Biochemist: The target is a MaoC-like domain-containing protein from Actinomycetes.

Target sequence: MTDYGSTATVFSQDDLDAFGIVSGGTGLIHTEPEYARTTSFGATLVQGIYLLAVVERQLCELVPNWADGGTISVKFVSPVKTGDEFRVHFASDPDEQNRVQIEAHAGDRVALAGTAQLPA

Starting nanobody: EVQLVESGGGVVQPGGSLRLSCAASGSIFSLSNMAWYRQAPGKQRELVALIDNGGKAASADSVKGRFTISRVNAKDTVYLQMNSLRPEDTALYYCYMFQQTIFSVSSYWGQGTLVTVSS

Co-folded model of the target and the binder:
Amino acid sequence: MTDYGSTATVFSQDDLDAFGIVSGGTGLIHTEPEYARTTSFGATLVQGIYLLAVVERQLCELVPNWADGGTISVKFVSPVKTGDEFRVHFASDPDEQNRVQIEAHAGDRVALAGTAQLPA
Amino acid sequence: EVQLVESGGGVVQPGGSLRLSCAASGSIFSLSNMAWYRQAPGKQRELVALIDNGGKAASADSVKGRFTISRVNAKDTVYLQMNSLRPEDTALYYCYMFQQTIFSVSSYWGQGTLVTVSS
């Protein structure tokens, strides 16, 4: 199994606000630190689609044409907060040549996991 | 299986217009968020416009006022109306679908349709 680690991505509140405007992900948990502090998370959360965008960009560096008909499906295992170090790992699927396993971490915690299906 | 098929690309003079279409199948379209991305040679793929499952739309600053995204759920189709086209709009345009819950996200890419703006 081949593991393709990446440099950490750290998300700032300004990044979340800018991404929210473009993507429509402007819920209070993403954009309002004072509100987020009242929740069990204690900080603003990175939008799931923004995490996916990071994953997709890094996958494109490894497999440049993957997104010409490719798909990704991931589950959110734990939240990623502003300030967390987000790292994505890719591994070949032992059972399928066109499938890539994805596991991303926020620090030492698994934050998301899933697969990508490469185009035929 | 989800499939996205783009059409409507072509060659057009500066100042012209094109309408791109993306037909989706294999999913519940009304629950999906749709977007258009573009990629020019040697550049990173960039978001052009997004429309959520409720019909709320936004465009990137570089195309604001010129490009409009829309959807017709009854036809499982998303559109990109491109007006006042410029040479820098030349790119491969990709349809993108994503479905997000609090527990998961899935994304699907089309194969792309080429738009060339030249005199």
């Amino acid at each position: 199994m081949t593991d393709y680690g990446s440099t950490a991505t750290v998300f700032s509140q300004d990044d979340l606000d800018a991404f929210g405007i473009v993507s429509g992900g402007t819920g209070l948990i993403h954009t309002e630190p004072e509100y987020a502090r009242t929740t069990s998370f204690g900080a603003t959360l990175v939008q799931g689609i923004y995490l996916l965008a990071v994953v997709e960009r890094q996958l494109c560096e490894l497999v440049p044409n993957w997104a010409d008909g490719g798909t990704i499906s991931v589950k959110f295992v734990s939240p990623v907060k502003t300030g967390d170090e987000f790292r994505v790992h890719f591994a070949s699927d032992p059972d399928e040549q066109n499938r890539v396993q994805i596991e991303a971490h926020a620090g030492d915690r698994v934050a998301l996991a899933g697969t990508a299906q490469l185009p035929a | 299986e989800v499939q996205l098929v783009e059409s409507g690309g072509g060659v057009v003079q500066p100042g012209g217009s094109l309408r791109l279409s993306c037909a989706a199948s294999g999913s519940i379209f009304s629950l999906s968020n749709m977007a258009w991305y573009r990629q020019a040679p040697g550049k990173q793929r960039e978001l052009v416009a997004l429309i959520d499952n409720g019909g709320k739309a936004a465009s990137a600053d570089s195309v604001k006022g010129r490009f409009t995204i829309s959807r017709v759920n009854a036809k499982d189709t998303v559109y990109l109306q491109m007006n006042s086209l410029r040479p820098e709009d030349t790119a491969l345009y990709y349809c993108y679908m994503f479905q997000q819950t609090i527990f998961s996200v899935s994304s699907y890419w089309g194969q792309g349709t080429l738009v060339t703006v030249s005199s």

Structural biologist: The structures and binding effects are all computed, so treat them as plausible guesses, not measurements.

Biochemist: Numbering each chain sequentially, round one makes I102Y and S104K in the binder's CDR3. I102 grazes target F76, and S104 rests against target K75. What happens?

Structural biologist: The pair is predicted to weaken binding, so the starting design remains the incumbent, our best so far. The variant has no reliable placement on the target. A lysine beside target K75 might be repelled, but either swap could be responsible.

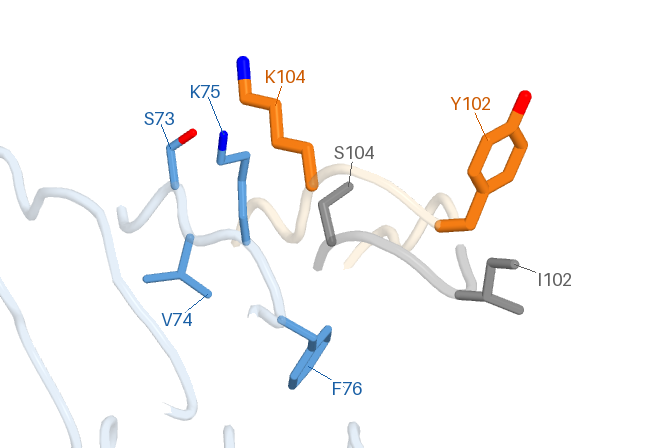
I102Y and S104K near target S73 to F76, with old side chains gray, new ones orange and target residues blue. These views use one predicted model apiece and draw its polar contacts as dashes; the text follows the consensus of the predictions, so the two can differ.

Biochemist: Round two is K56R in CDR2, where the lysine makes no lasting target contact.

Structural biologist: That is predicted to be neutral, and the incumbent stays. Arginine keeps the positive charge and likewise finds no steady partner. Elsewhere, binder Q100 stops touching target G48.

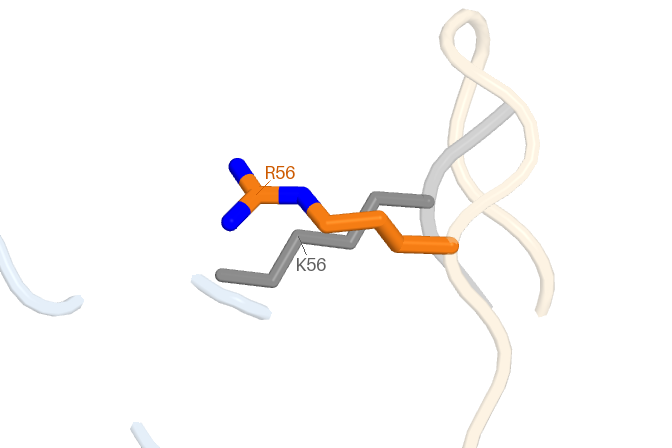
K56R, with no target residue close enough to be drawn.

Biochemist: What about Q100A with S106Y in CDR3? Q100 touches target G48 and hydrogen-bonds to the backbone of target I49, while S106 touches and hydrogen-bonds to target S73.

Structural biologist: Predicted affinity decreases, and both are dropped. No dependable pose emerges. Tyrosine may be too bulky beside S73, and alanine cannot make side-chain hydrogen bonds, but their effects are not separated.

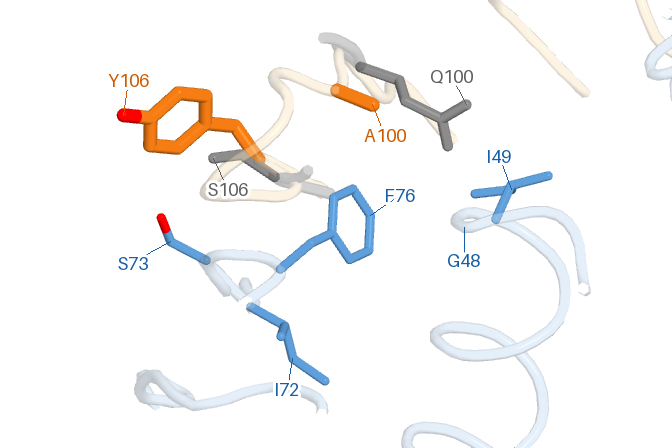
Q100A and S106Y laid onto the earlier pose, near target G48, I49 and S73.

Biochemist: Next come F103G and V105I in CDR3. F103 pairs backbone to backbone with target F76. V105 does so with target V74, and its side chain lies against target L52 and F76.

Structural biologist: The modelled interface rates about the same, so neither is kept. G103 preserves the backbone bond, suggesting the ring is dispensable. I105 retains valine's contacts and reaches target I49, while binder Q100 loses its contacts with target G48 and I49. Gains and losses may cancel.

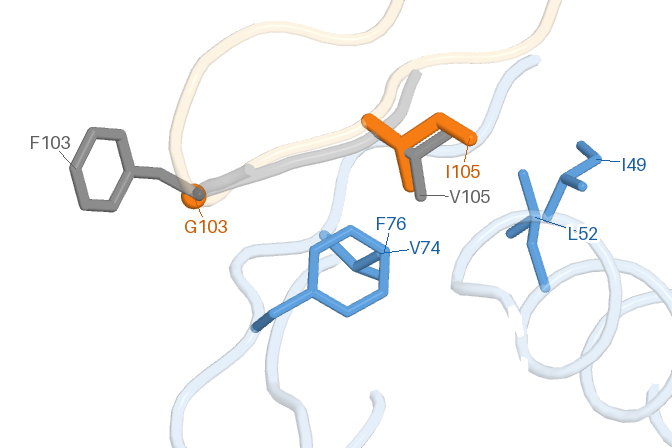
F103G and V105I beside target I49, L52, V74 and F76.

Biochemist: And V105W alone, replacing the valine that meets target L52 and F76?

Structural biologist: It is expected to hurt, so valine stays. The variant cannot be placed with confidence. Tryptophan is hydrophobic, but its double ring probably cannot fit while the backbone stays paired with target V74.

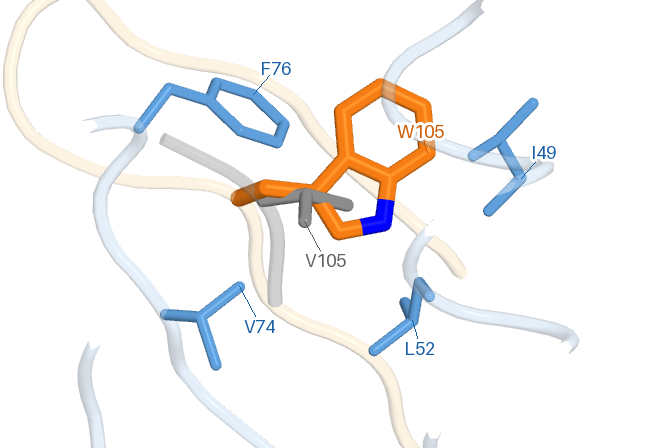
V105W laid onto the earlier pose, among target I49, L52, V74 and F76.

Biochemist: Round six is S107A in CDR3. The serine hydrogen-bonds to target E56 and pairs its backbone with target I72.

Structural biologist: Predicted affinity increases, making this the new incumbent. A107 keeps the backbone bond but gives up the one to E56, and binder Q100 loses its contacts with target G48 and I49. Those losses don't explain the gain. Perhaps the hydroxyl's bond did not repay the cost of shedding its water.

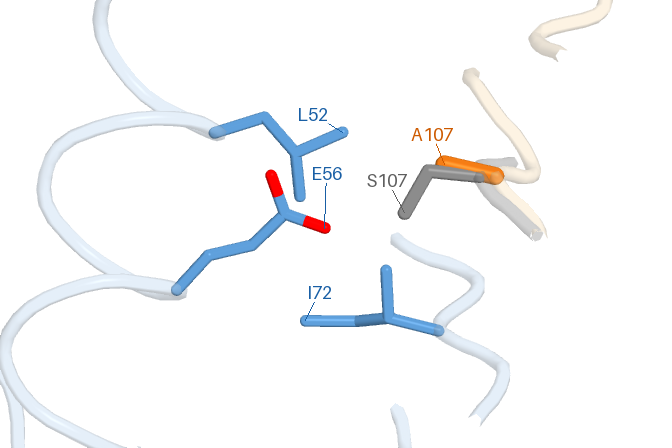
S107A beside target L52, E56 and I72.

Biochemist: How do S104V and Y108T fare? In CDR3, S104 touches target K75 and Y108 leans on target T71.

Structural biologist: The modelled interface deteriorates sharply, and both are discarded. There is no trustworthy pose to inspect. Valine and threonine generally suit strands, but branching may crowd position 104, or threonine may cover T71 less well than a ring.

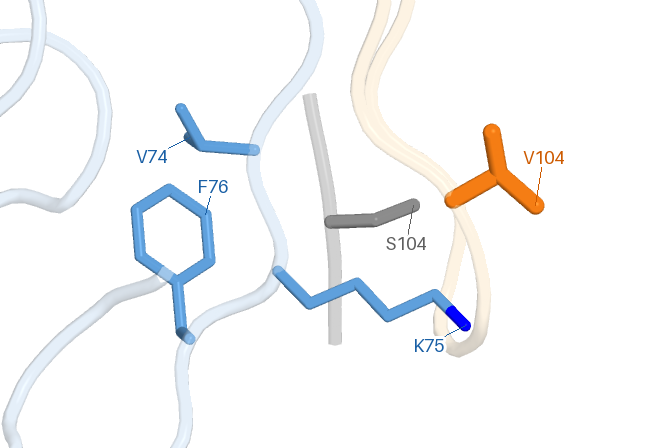
S104V laid onto the earlier pose, near target V74, K75 and F76.

Biochemist: Round eight combines F98Y and S104K. F98, also in CDR3, sits against target I49, and S104 against target K75.

Structural biologist: This is predicted to be strongly deleterious, leaving the incumbent in place. The binding geometry is uncertain. Both variants carrying S104K have lost ground, which fits charge repulsion, though neither isolates it. A new hydroxyl beside hydrophobic I49 could also be costly.

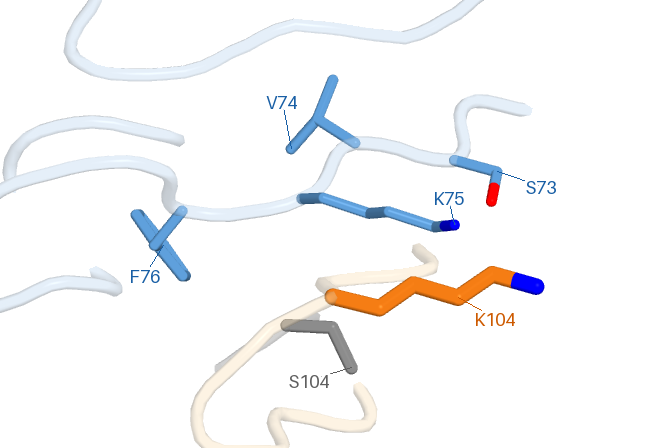
S104K beside target S73, V74, K75 and F76.

Biochemist: Now V105I comes with S106T. The valine contacts target L52, V74 and F76, and the serine hydrogen-bonds to target S73.

Structural biologist: Together they are predicted to strengthen binding, and both join S107A in the incumbent. I105 adds contacts with target G48 and I49, T106 keeps the hydrogen bond while nestling against S73, and binder Y96 now touches target I49. One extra carbon apiece plausibly fills space without disturbing the backbone pairing, though neither swap can take sole credit.

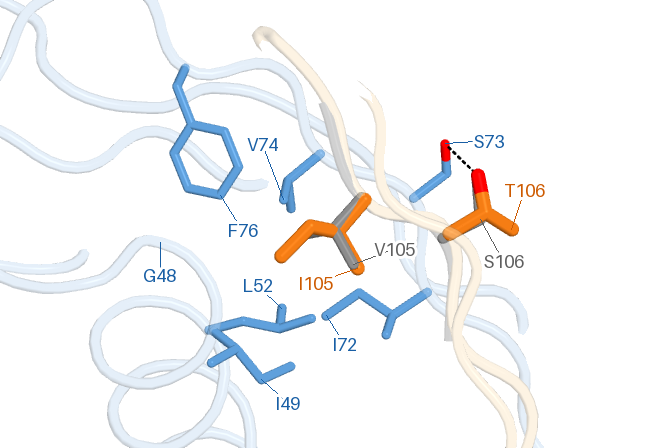
V105I and S106T among target G48, I49, L52, S73 and F76.

Biochemist: What does L50M do in CDR2, where the leucine touches target S23?

Structural biologist: Predicted affinity is essentially unchanged, so leucine stays. Methionine touches S23 too, and seems to be an equivalent hydrophobic residue of similar size.

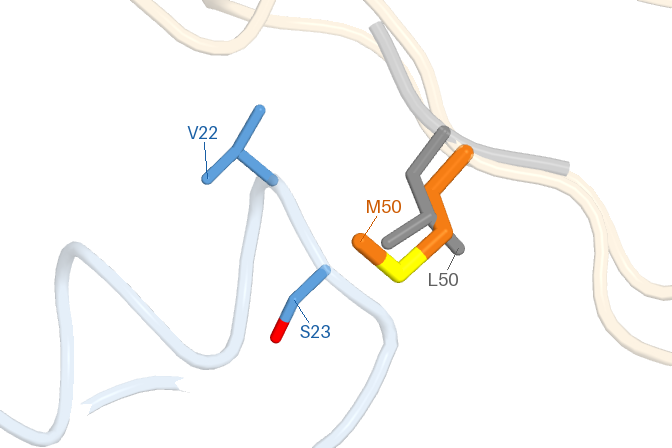
L50M beside target V22 and S23.

Biochemist: Round eleven is I105W. The isoleucine sits among target G48, I49, L52 and F76, with its backbone bonded to target V74.

Structural biologist: That is expected to hurt badly, and the incumbent keeps I105. Again tryptophan yields no convincing pose. Two single swaps now suggest that this hydrophobic site has a size limit.

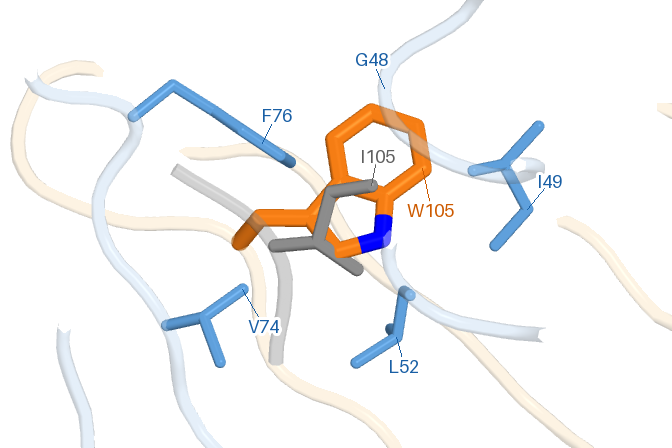
I105W laid onto the earlier pose, among target G48, I49, L52, V74 and F76.

Biochemist: What of L50P with A58V in CDR2? L50 contacts target S23, and A58 contacts target V22.

Structural biologist: Predicted affinity falls steeply, so neither is carried forward. The new contacts cannot be assigned. Proline lacks a backbone NH and could distort the nanobody's own strand, although valine's branching may contribute.

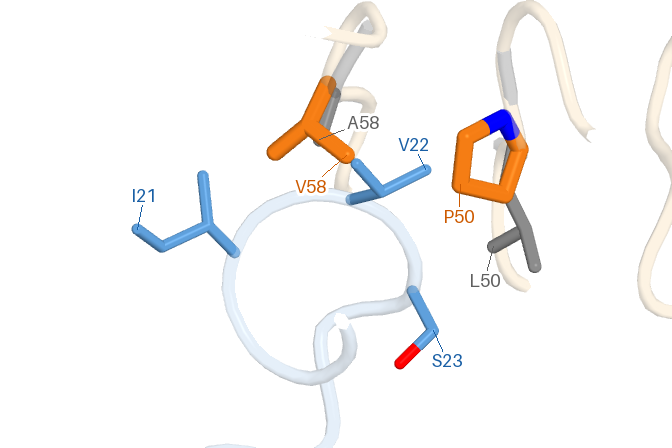
L50P and A58V laid onto the earlier pose, near target I21, V22 and S23.

Biochemist: Then L50I and I105P, changing the leucine at target S23 and the isoleucine that pairs with target V74 and fills the hydrophobic site.

Structural biologist: They are predicted to weaken binding greatly, and the incumbent stands. No clear pose results. Proline at 105 is my suspect, since it cannot donate a hydrogen bond for strand pairing, but L50I is not tested alone.

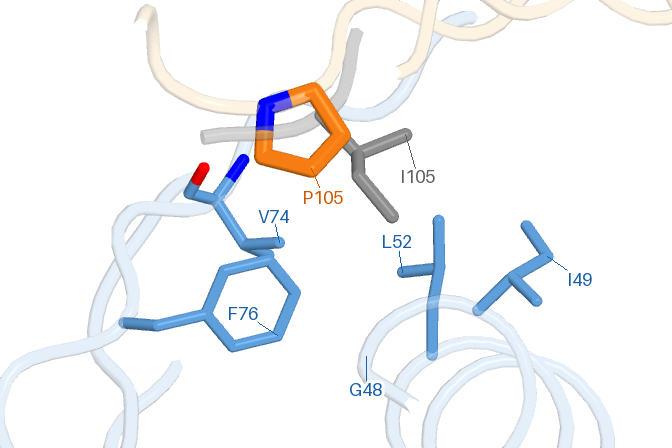
I105P laid onto the earlier pose, among target G48, I49, L52, V74 and F76.

Biochemist: Round fourteen makes Y96L and A107K in CDR3. Y96 touches target I49 and E56, hydrogen-bonding to the latter. A107 has only its backbone bond to target I72.

Structural biologist: The combination is predicted to be neutral and is not adopted. K107 keeps that bond, lies along target L52, E56 and I72, and forms a salt bridge with E56. L96 has no steady target contact, and binder A58 leaves target V22. The lysine may simply make up for the lost tyrosine.

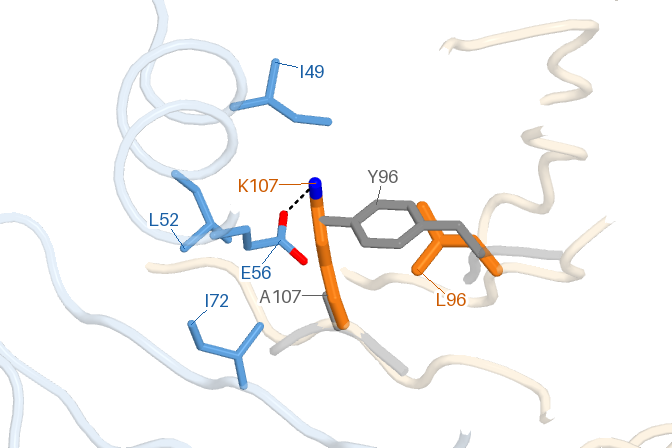
Y96L and A107K near target I49, L52, E56 and I72.

Biochemist: How about A58N with I105A? A58 touches target V22, while I105 reaches target G48, I49, L52 and F76.

Structural biologist: The modelled interface deteriorates severely, so the incumbent is unchanged. Without a reliable pose, I can only infer that alanine leaves the hydrophobic site underfilled. This round alone cannot apportion the loss.

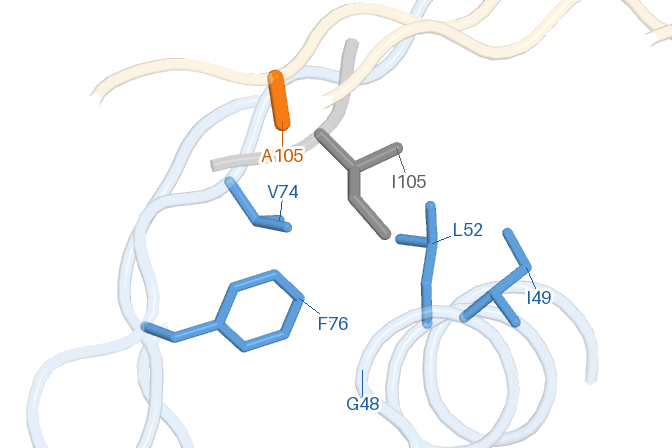
I105A laid onto the earlier pose, among target G48, I49, L52, V74 and F76.

Biochemist: And A58N by itself, at that contact with target V22?

Structural biologist: It is expected to help, and enters the incumbent. N58 still touches V22, and binder framework residue L47 gains contact with target S23, so this flank may sit more snugly. It also points to I105A as the cause of the previous loss.

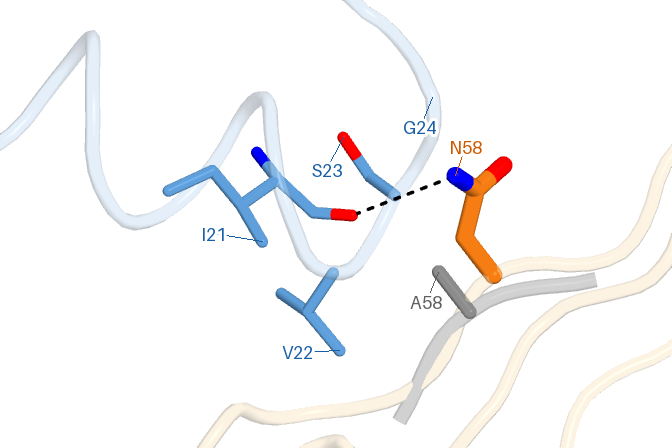
A58N beside target I21, V22, S23 and G24.

Biochemist: Round seventeen pairs L31I in CDR1 with K56R in CDR2. Neither original residue has a steady target contact.

Structural biologist: The modelled interface improves, and both are kept. Neither new residue engages the target consistently, and binder Y94 loses its hydrogen bond to target D68, so the contacts offer no explanation. K56R alone was predicted to be neutral, but in an earlier design, so that does not establish L31I as the cause.

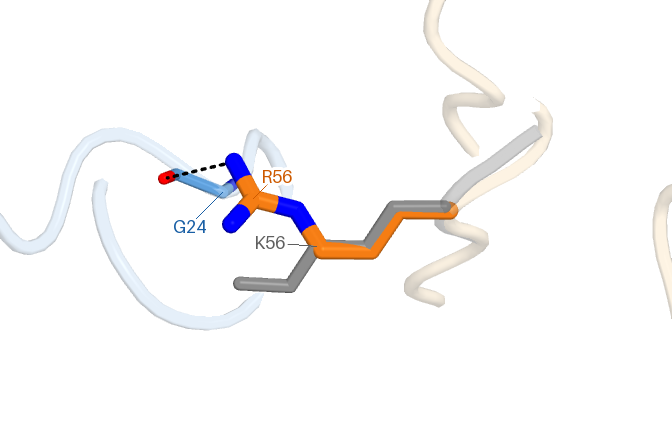
K56R near target G24.

Biochemist: What about F103Q, where the phenylalanine bonds through its backbone to target F76?

Structural biologist: Predicted affinity holds steady, and F103 stays. Glutamine makes the same backbone bond, as glycine did, suggesting that the side chain matters little here.

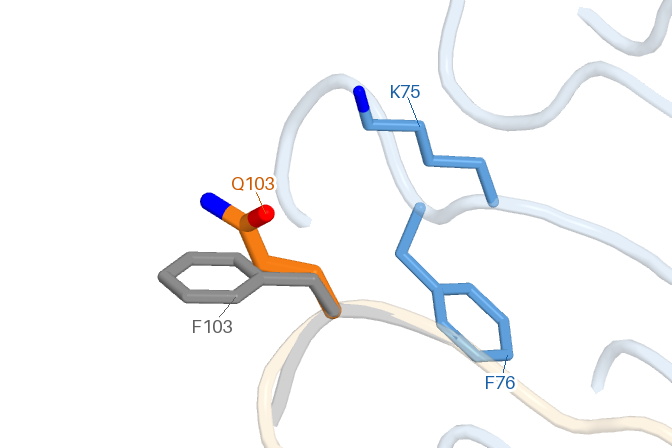
F103Q beside target K75 and F76.

Biochemist: Which design is best overall?

Structural biologist: The incumbent from round seventeen, carrying L31I, K56R, A58N, V105I, S106T and S107A. It is predicted to bind far better than the start, and its interface is modelled with confidence.

Final nanobody: EVQLVESGGGVVQPGGSLRLSCAASGSIFSISNMAWYRQAPGKQRELVALIDNGGRANSADSVKGRFTISRVNAKDTVYLQMNSLRPEDTALYYCYMFQQTIFSITAYWGQGTLVTVSS

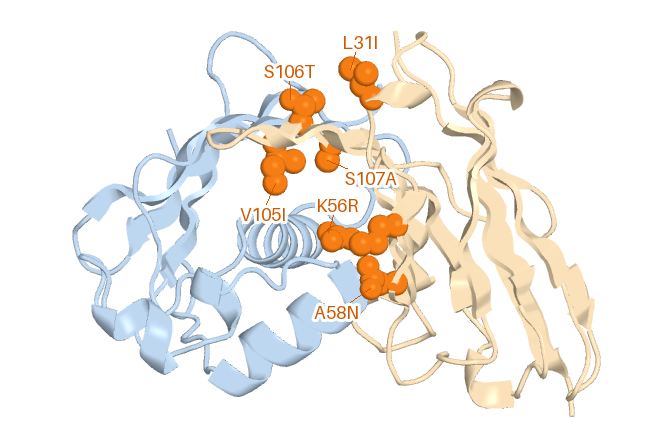
The final complex, with the target pale blue, the binder pale orange and side chains that differ from the start as orange spheres.

Biochemist: So what does this target want from a binder?

Structural biologist: The predictions favor a CDR3 that pairs with the target's strand. Binder positions 103, 105 and 107 make backbone bonds to target F76, V74 and I72, and framework W109 and G110 continue onto target G70 and G69.

Along that stretch, they favor a medium, branched hydrophobic residue at 105, with isoleucine reaching target I49, L52 and F76. A small hydroxyl-bearing residue at 106 suits target S73, alanine is preferred to serine at 107, and 103 appears permissive. The best design also keeps binder Y96 and F98 against target I49, Y108 against target T71, and hydrogen bonds from Y96 and W109 to target E56. On the flank, the binder's hydrophobic L47 and L50, together with asparagine at 58, cover target V22 and S23.

The predictions argue against tryptophan or alanine at 105. Less certainly, because those swaps came in pairs, they also disfavor proline at 50 or 105, tyrosine at 106, and lysine or valine in place of serine at 104.